Antibody Fv variants against ribosomal silencing factor RsfS

The target is RsfS from Eubacteriales, a protein that keeps the bacterial ribosomal subunits from joining. The site spans an exposed loop, part of a beta sheet and a hydrophobic helical patch, with several acidic residues alongside.

Target sequence: MEISERAKRIAEILDNKKAQDIVILKVADMTIISDYFVVASAPNVSHVQTLAEEVQLKLREEEGASPIRTEGEREGRWVVIDYGDVLVHIFHKEERGFYQLERLWKVEGNFYDYSAEHKEQ

Starting Fv: VH: QVQLVQSGAEVKKPGASVKVSCKASGYTSKFQIDHWVRQAPGQGLEWMGRILLPIGLTKYAPRLQDRVTMTRDTSTSTVYMELSSLRSEDTAVYYCARDTPQVIAFGYWGQGTTVTVSS VL: DVVMTQSPLSLPVTLGQPASISCKSSQSLKKSKGNTFRNWFQQRPGQSPRRLIYESSSRASGVPDRFSGSGSGTDFTLKISRVEAEDVGVYYCMQISRQDETFGQGTRLEIK

Binder residues are marked HC for the heavy chain or LC for the light chain, numbered sequentially along each, and unmarked residues belong to RsfS. Every structure and binding outcome here is computed rather than measured.

The first design puts glutamate in place of HC Gly56, which lies in CDR-H2 and only grazes Arg69 and Glu71. The predicted verdict on binding: worsened. No reliable pose emerges, so I can only guess that the loop needs glycine's flexibility or that Glu71 repels the new charge.

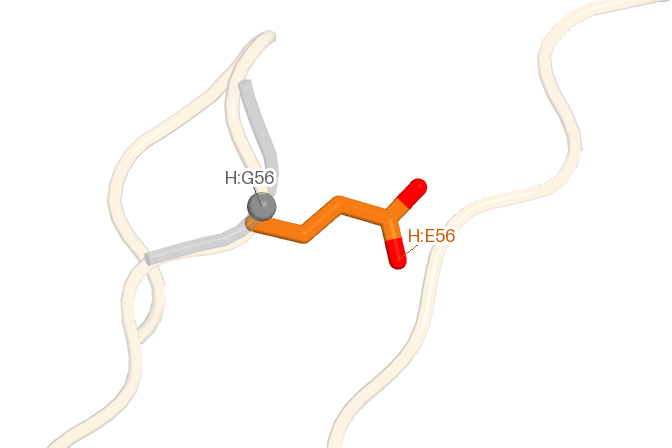
Glutamate in place of HC Gly56, with old in gray and new in orange; target residues, blue in close-ups, are too distant to appear. Only one of the repeated predictions is pictured each time, with dashes for its possible hydrogen bonds; a bond that most other predictions lack is treated as absent in the text.

Next comes alanine in place of LC Phe37, a CDR-L1 ring resting on Asp29, Thr31 and Ile32 in the target loop. Once this substitution is made, the binder is expected to grip about as tightly as the start, which remains the working design. Alanine makes no lasting contact, LC Asn35 leaves Ala28 and LC Glu101 leaves Ile32. The contacts don't explain why these losses are tolerated.

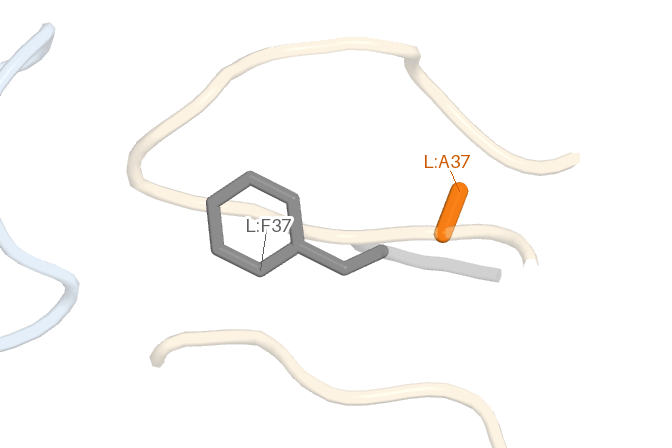
Alanine in place of LC Phe37, with the old binder laid onto the new pose and no target residue near enough to draw.

Arginine in place of HC Pro54 alters a CDR-H2 residue that sits against Trp78 and Tyr99. I'd call it a loser for predicted binding. The complex cannot be placed with confidence, but a long, charged side chain plausibly fits these rings less well than compact proline.

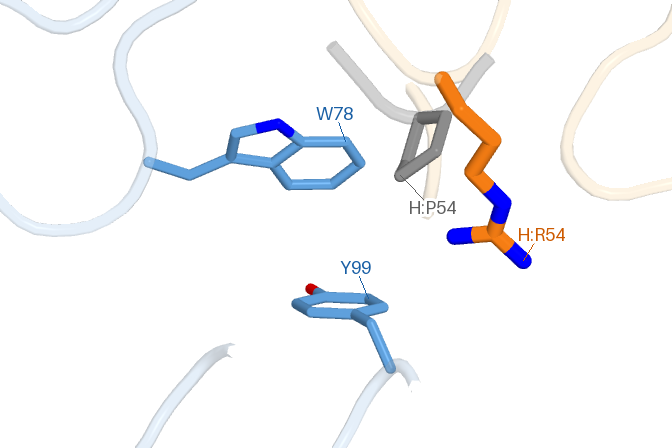
Arginine in place of HC Pro54, with target Trp78 and Tyr99.

Leucine goes in place of LC Asn35, which touches Ala28 and Ile32 from CDR-L1 and hydrogen-bonds to the Thr31 backbone. All told, this variant is predicted to bind more weakly. Leucine lies against Ala28 and Thr31, while LC Phe37 loses Asp29 and HC Leu57 gains Glu71. The likely cost is the hydrogen bond, which a hydrocarbon side chain cannot make.

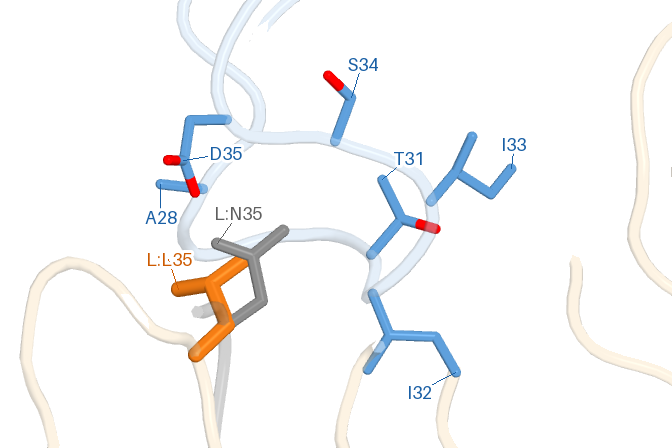
Leucine in place of LC Asn35, with target Ala28 and Thr31 through Asp35.

Threonine in place of HC Ile55 changes the CDR-H2 residue covering Trp78 and Val80 on the sheet. The computed verdict on binding: greatly worsened. There is no dependable pose, though a smaller side chain bearing a hydroxyl probably suits this nonpolar surface poorly.

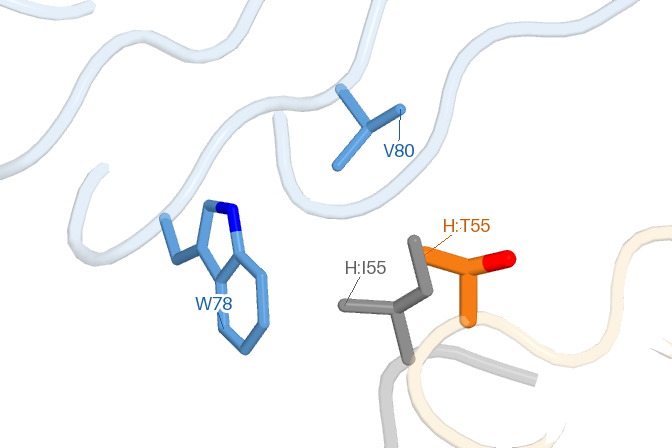
Threonine in place of HC Ile55, with target Trp78 and Val80.

In CDR-L3, threonine goes in place of LC Arg98, which forms a salt bridge with Asp35, hydrogen-bonds to the Gly84 backbone and touches Ile33, Gly84 and Asp85. With this change, the modelled grip is looser than the working design's. The pose is uncertain, but threonine presumably lacks the reach and charge these acidic loops favor.

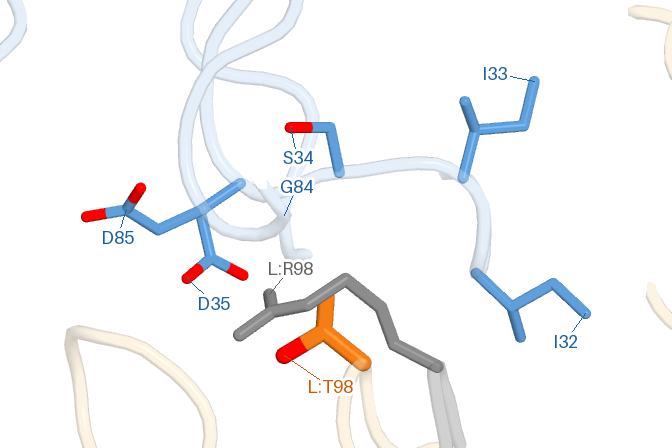
Threonine in place of LC Arg98, with target Ile32 through Asp35, Gly84 and Asp85.

Nearby, methionine goes in place of LC Ile96, which leans on Ile32. I'd call this a big winner for predicted binding, and it becomes the working design. Methionine touches the same residue, so the contacts alone don't explain the gain. Its flexible, unbranched chain may settle around Ile32 more comfortably.

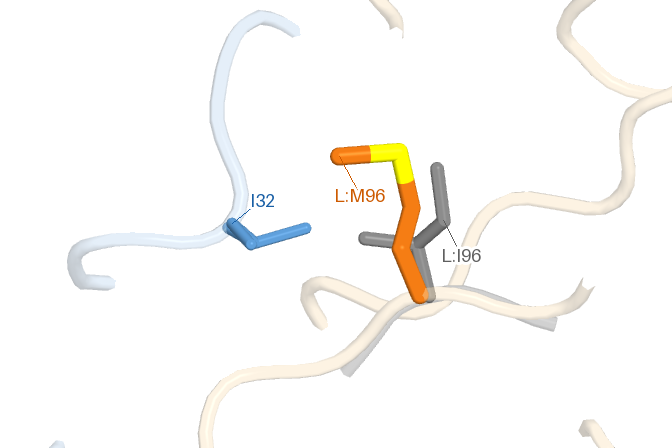
Methionine in place of LC Ile96, with target Ile32.

On that background, asparagine goes in place of HC Ile55, the partner of Trp78 and Val80. Overall, the variant is computed to bind more weakly. The Fv takes a different pose, with asparagine just brushing Leu104. A polar amide seems a poor anchor on the hydrophobic part of the sheet.

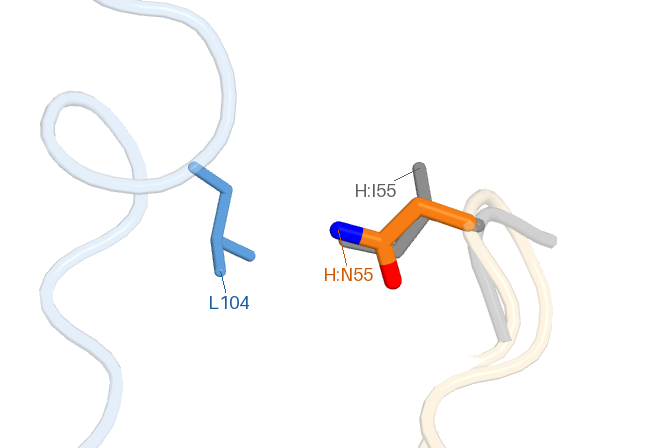
Asparagine in place of HC Ile55, with target Leu104 and the old binder laid onto the new pose.

The next design has tyrosine in place of LC Arg98, which still pairs with Asp35, touches Ile33 and hydrogen-bonds to the Gly84 backbone. The predicted verdict: much worse binding. No trustworthy pose results. Since threonine also loses ground, I infer that neither a hydroxyl nor bulk replaces the salt bridge.

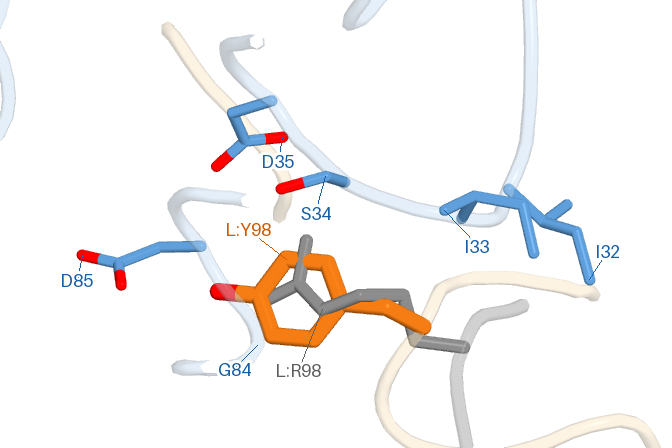
Tyrosine in place of LC Arg98, with target Ile32 through Asp35, Gly84 and Asp85.

Two CDR-H3 substitutions come together: arginine in place of HC Gln102, which skims Leu104, and phenylalanine in place of HC Val103, which has no consistent contact. Once both are made, the binder is expected to grip more tightly, and both join the working design.

HC Phe103 lies against Leu104 and Trp105, while HC Arg102 only grazes Met30. LC Asn35 gains hydrogen bonds to Asp29 and the Ala28 backbone, and LC Arg98 reaches Ser34. Some contacts lapse, including HC Arg50 with Ile32 and HC Pro101 with Leu104. The new ring on the helical patch is a plausible reason, but neither substitution is tested alone, so the credit stays with the pair.

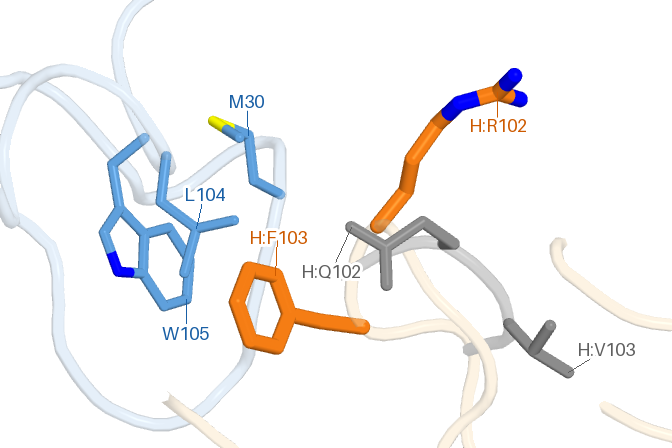
Arginine in place of HC Gln102 and phenylalanine in place of HC Val103, with target Met30, Leu104 and Trp105 and the old binder laid onto the new pose.

Serine then goes in place of HC Pro54, still seated against Trp78 and Tyr99. I'd call it a heavy loser for modelled binding. Serine keeps only Trp78, HC Lys30 loses its hydrogen bond to the Phe98 backbone, and HC Leu57 leaves Glu71, though HC Arg50 regains Ile32. Proline probably supplies both a nonpolar surface and a backbone constraint that positions its neighbors.

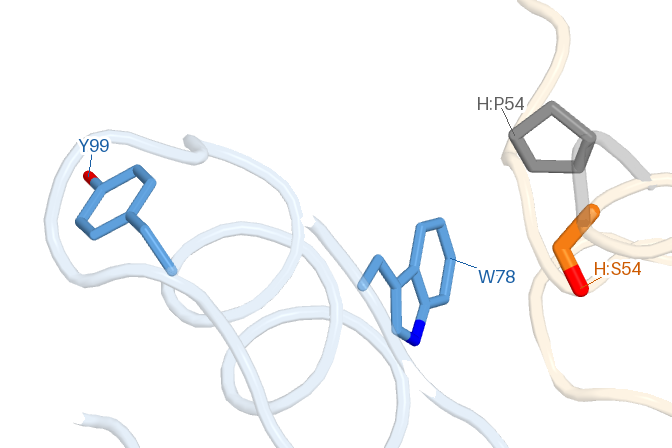
Serine in place of HC Pro54, with target Trp78 and Tyr99.

Tyrosine in place of LC Phe37 adds a hydroxyl to the ring lying on Asp29, Thr31 and Ile32. All told, the prediction is weaker binding. Tyrosine keeps Thr31 and Ile32, gives up Asp29 and hydrogen-bonds to the Ala28 and Thr31 backbones, while LC Arg98 gains a bond to the Gly84 backbone. The new bonds may not repay the cost of stripping water from the hydroxyl.

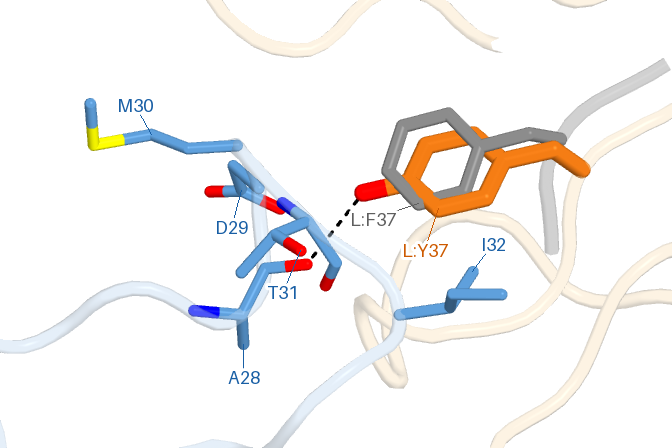
Tyrosine in place of LC Phe37, with target Ala28 through Ile32.

Leucine goes in place of HC Ile55, which now touches Glu71 as well as Trp78 and Val80. The computed verdict on binding: sharply worsened. Leucine keeps Trp78 and Val80 but not Glu71, and the bond from HC Lys30 to the Phe98 backbone disappears. As the two side chains are isomers, shape seems to matter here beyond hydrophobicity.

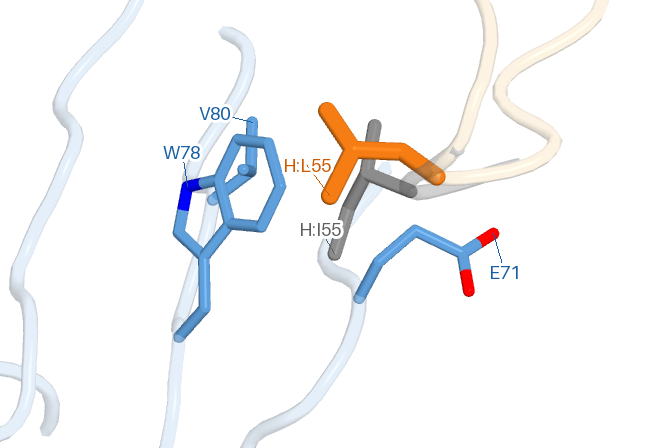
Leucine in place of HC Ile55, with target Glu71, Trp78 and Val80.

Another design has threonine in place of LC Phe37, the ring over Asp29, Thr31 and Ile32. Once it is made, the binder is predicted to grip far more loosely. Threonine holds no stable contact, and LC Asn35 loses its hold on Ala28 and Asp29. The ring may brace this part of the interface, but alanine is tolerated in the starting design, so either that role depends on the background or threonine carries its own penalty.

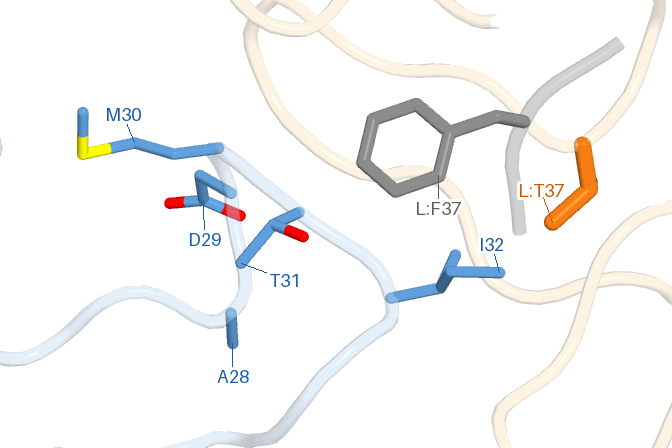
Threonine in place of LC Phe37, with target Ala28 through Ile32.

Alanine in place of HC Ile55 shortens the side chain that meets Glu71, Trp78 and Val80. I'd call it a loser for predicted binding. Alanine scarcely reaches those residues, which suggests it leaves the sheet poorly covered.

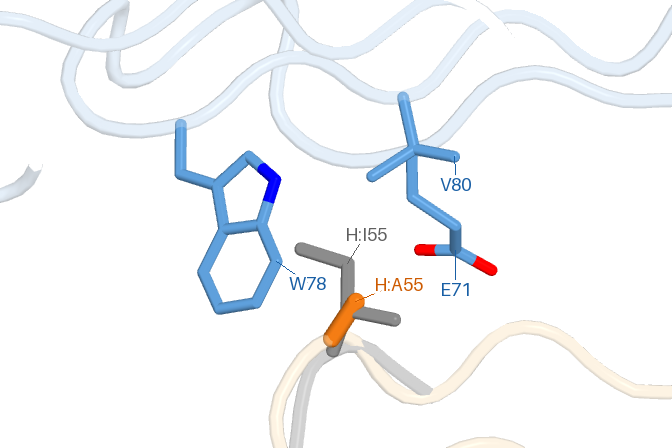
Alanine in place of HC Ile55, with target Glu71, Trp78 and Val80.

Leucine goes in place of HC Pro54, the neighbor of Trp78 and Tyr99. On balance, this variant is modelled to bind far more weakly. Leucine meets Trp78 and Val80, HC Ile55 loses Trp78, and HC Lys30 loses Phe98 and Tyr99. Gains elsewhere, including HC Phe31 against His89 and a bond from the HC Ile55 backbone to Arg69, apparently cannot replace proline's compact fit.

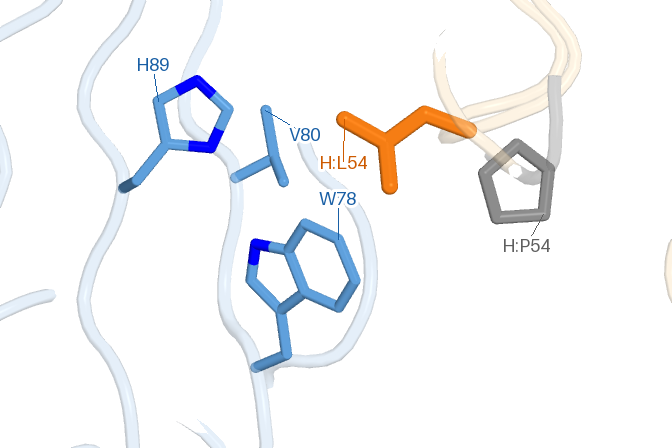
Leucine in place of HC Pro54, with target Trp78, Val80 and His89 and the old binder laid onto the new pose.

In CDR-L2, aspartate goes in place of LC Ala60, which makes no persistent contact with the target. The predicted verdict on binding: improved, and the substitution is carried forward. Aspartate has no steady partner either, and LC Asn35 loses its contacts with Ala28 and Asp29, so the interface does not explain this result.

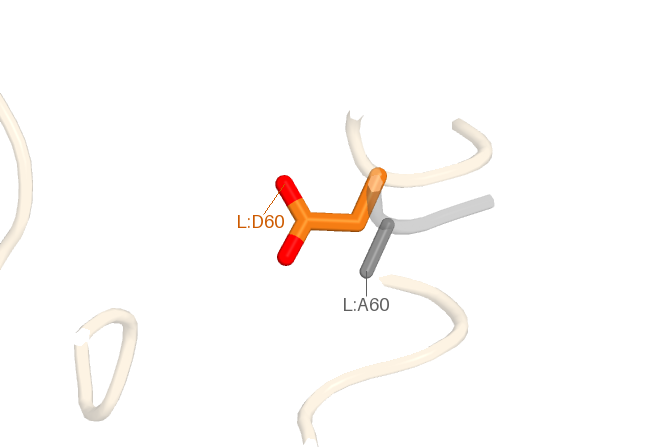
Aspartate in place of LC Ala60, with no target residue near enough to draw.

The best design overall therefore carries HC Arg102, HC Phe103, LC Asp60 and LC Met96. It is predicted to bind far better than the start, and its interface is modelled with confidence.

Final Fv: VH: QVQLVQSGAEVKKPGASVKVSCKASGYTSKFQIDHWVRQAPGQGLEWMGRILLPIGLTKYAPRLQDRVTMTRDTSTSTVYMELSSLRSEDTAVYYCARDTPRFIAFGYWGQGTTVTVSS VL: DVVMTQSPLSLPVTLGQPASISCKSSQSLKKSKGNTFRNWFQQRPGQSPRRLIYESSSRDSGVPDRFSGSGSGTDFTLKISRVEAEDVGVYYCMQMSRQDETFGQGTRLEIK

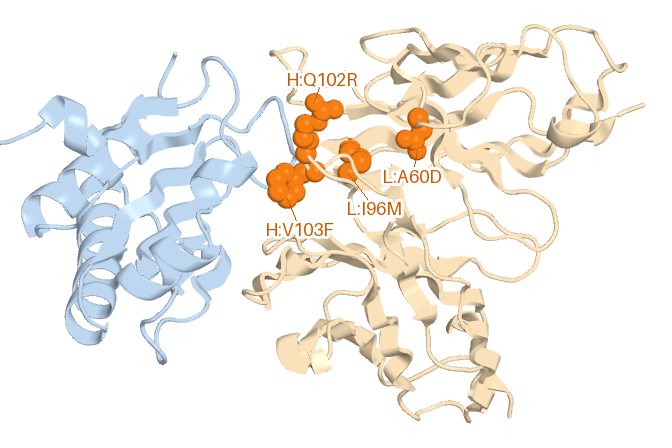
The final complex, with RsfS pale blue, the Fv pale orange and side chains that differ from the start as orange spheres.

Over Trp78, Val80 and Tyr99, the predictions favor closely fitted nonpolar side chains: proline at HC position 54 and isoleucine at HC position 55. Every replacement tried there fares worse, even leucine. On the helical patch they favor a design with HC Phe31 and HC Phe103 against Trp105, the latter tested only alongside HC Arg102, and with HC Lys30 bonded to the Phe98 backbone.

At the target's loops, they favor flexible, nonpolar LC Met96 against Ile32 and long, positive LC Arg98 paired with Asp35. LC Phe37 is preferred to tyrosine or threonine, although alanine is neutral in the starting background, and LC Asp60 helps for no visible reason. The predictions argue against glutamate in place of HC Gly56, leucine in place of LC Asn35, losing the salt bridge, and trading a well-fitted nonpolar contact for a polar group, even one that adds hydrogen bonds.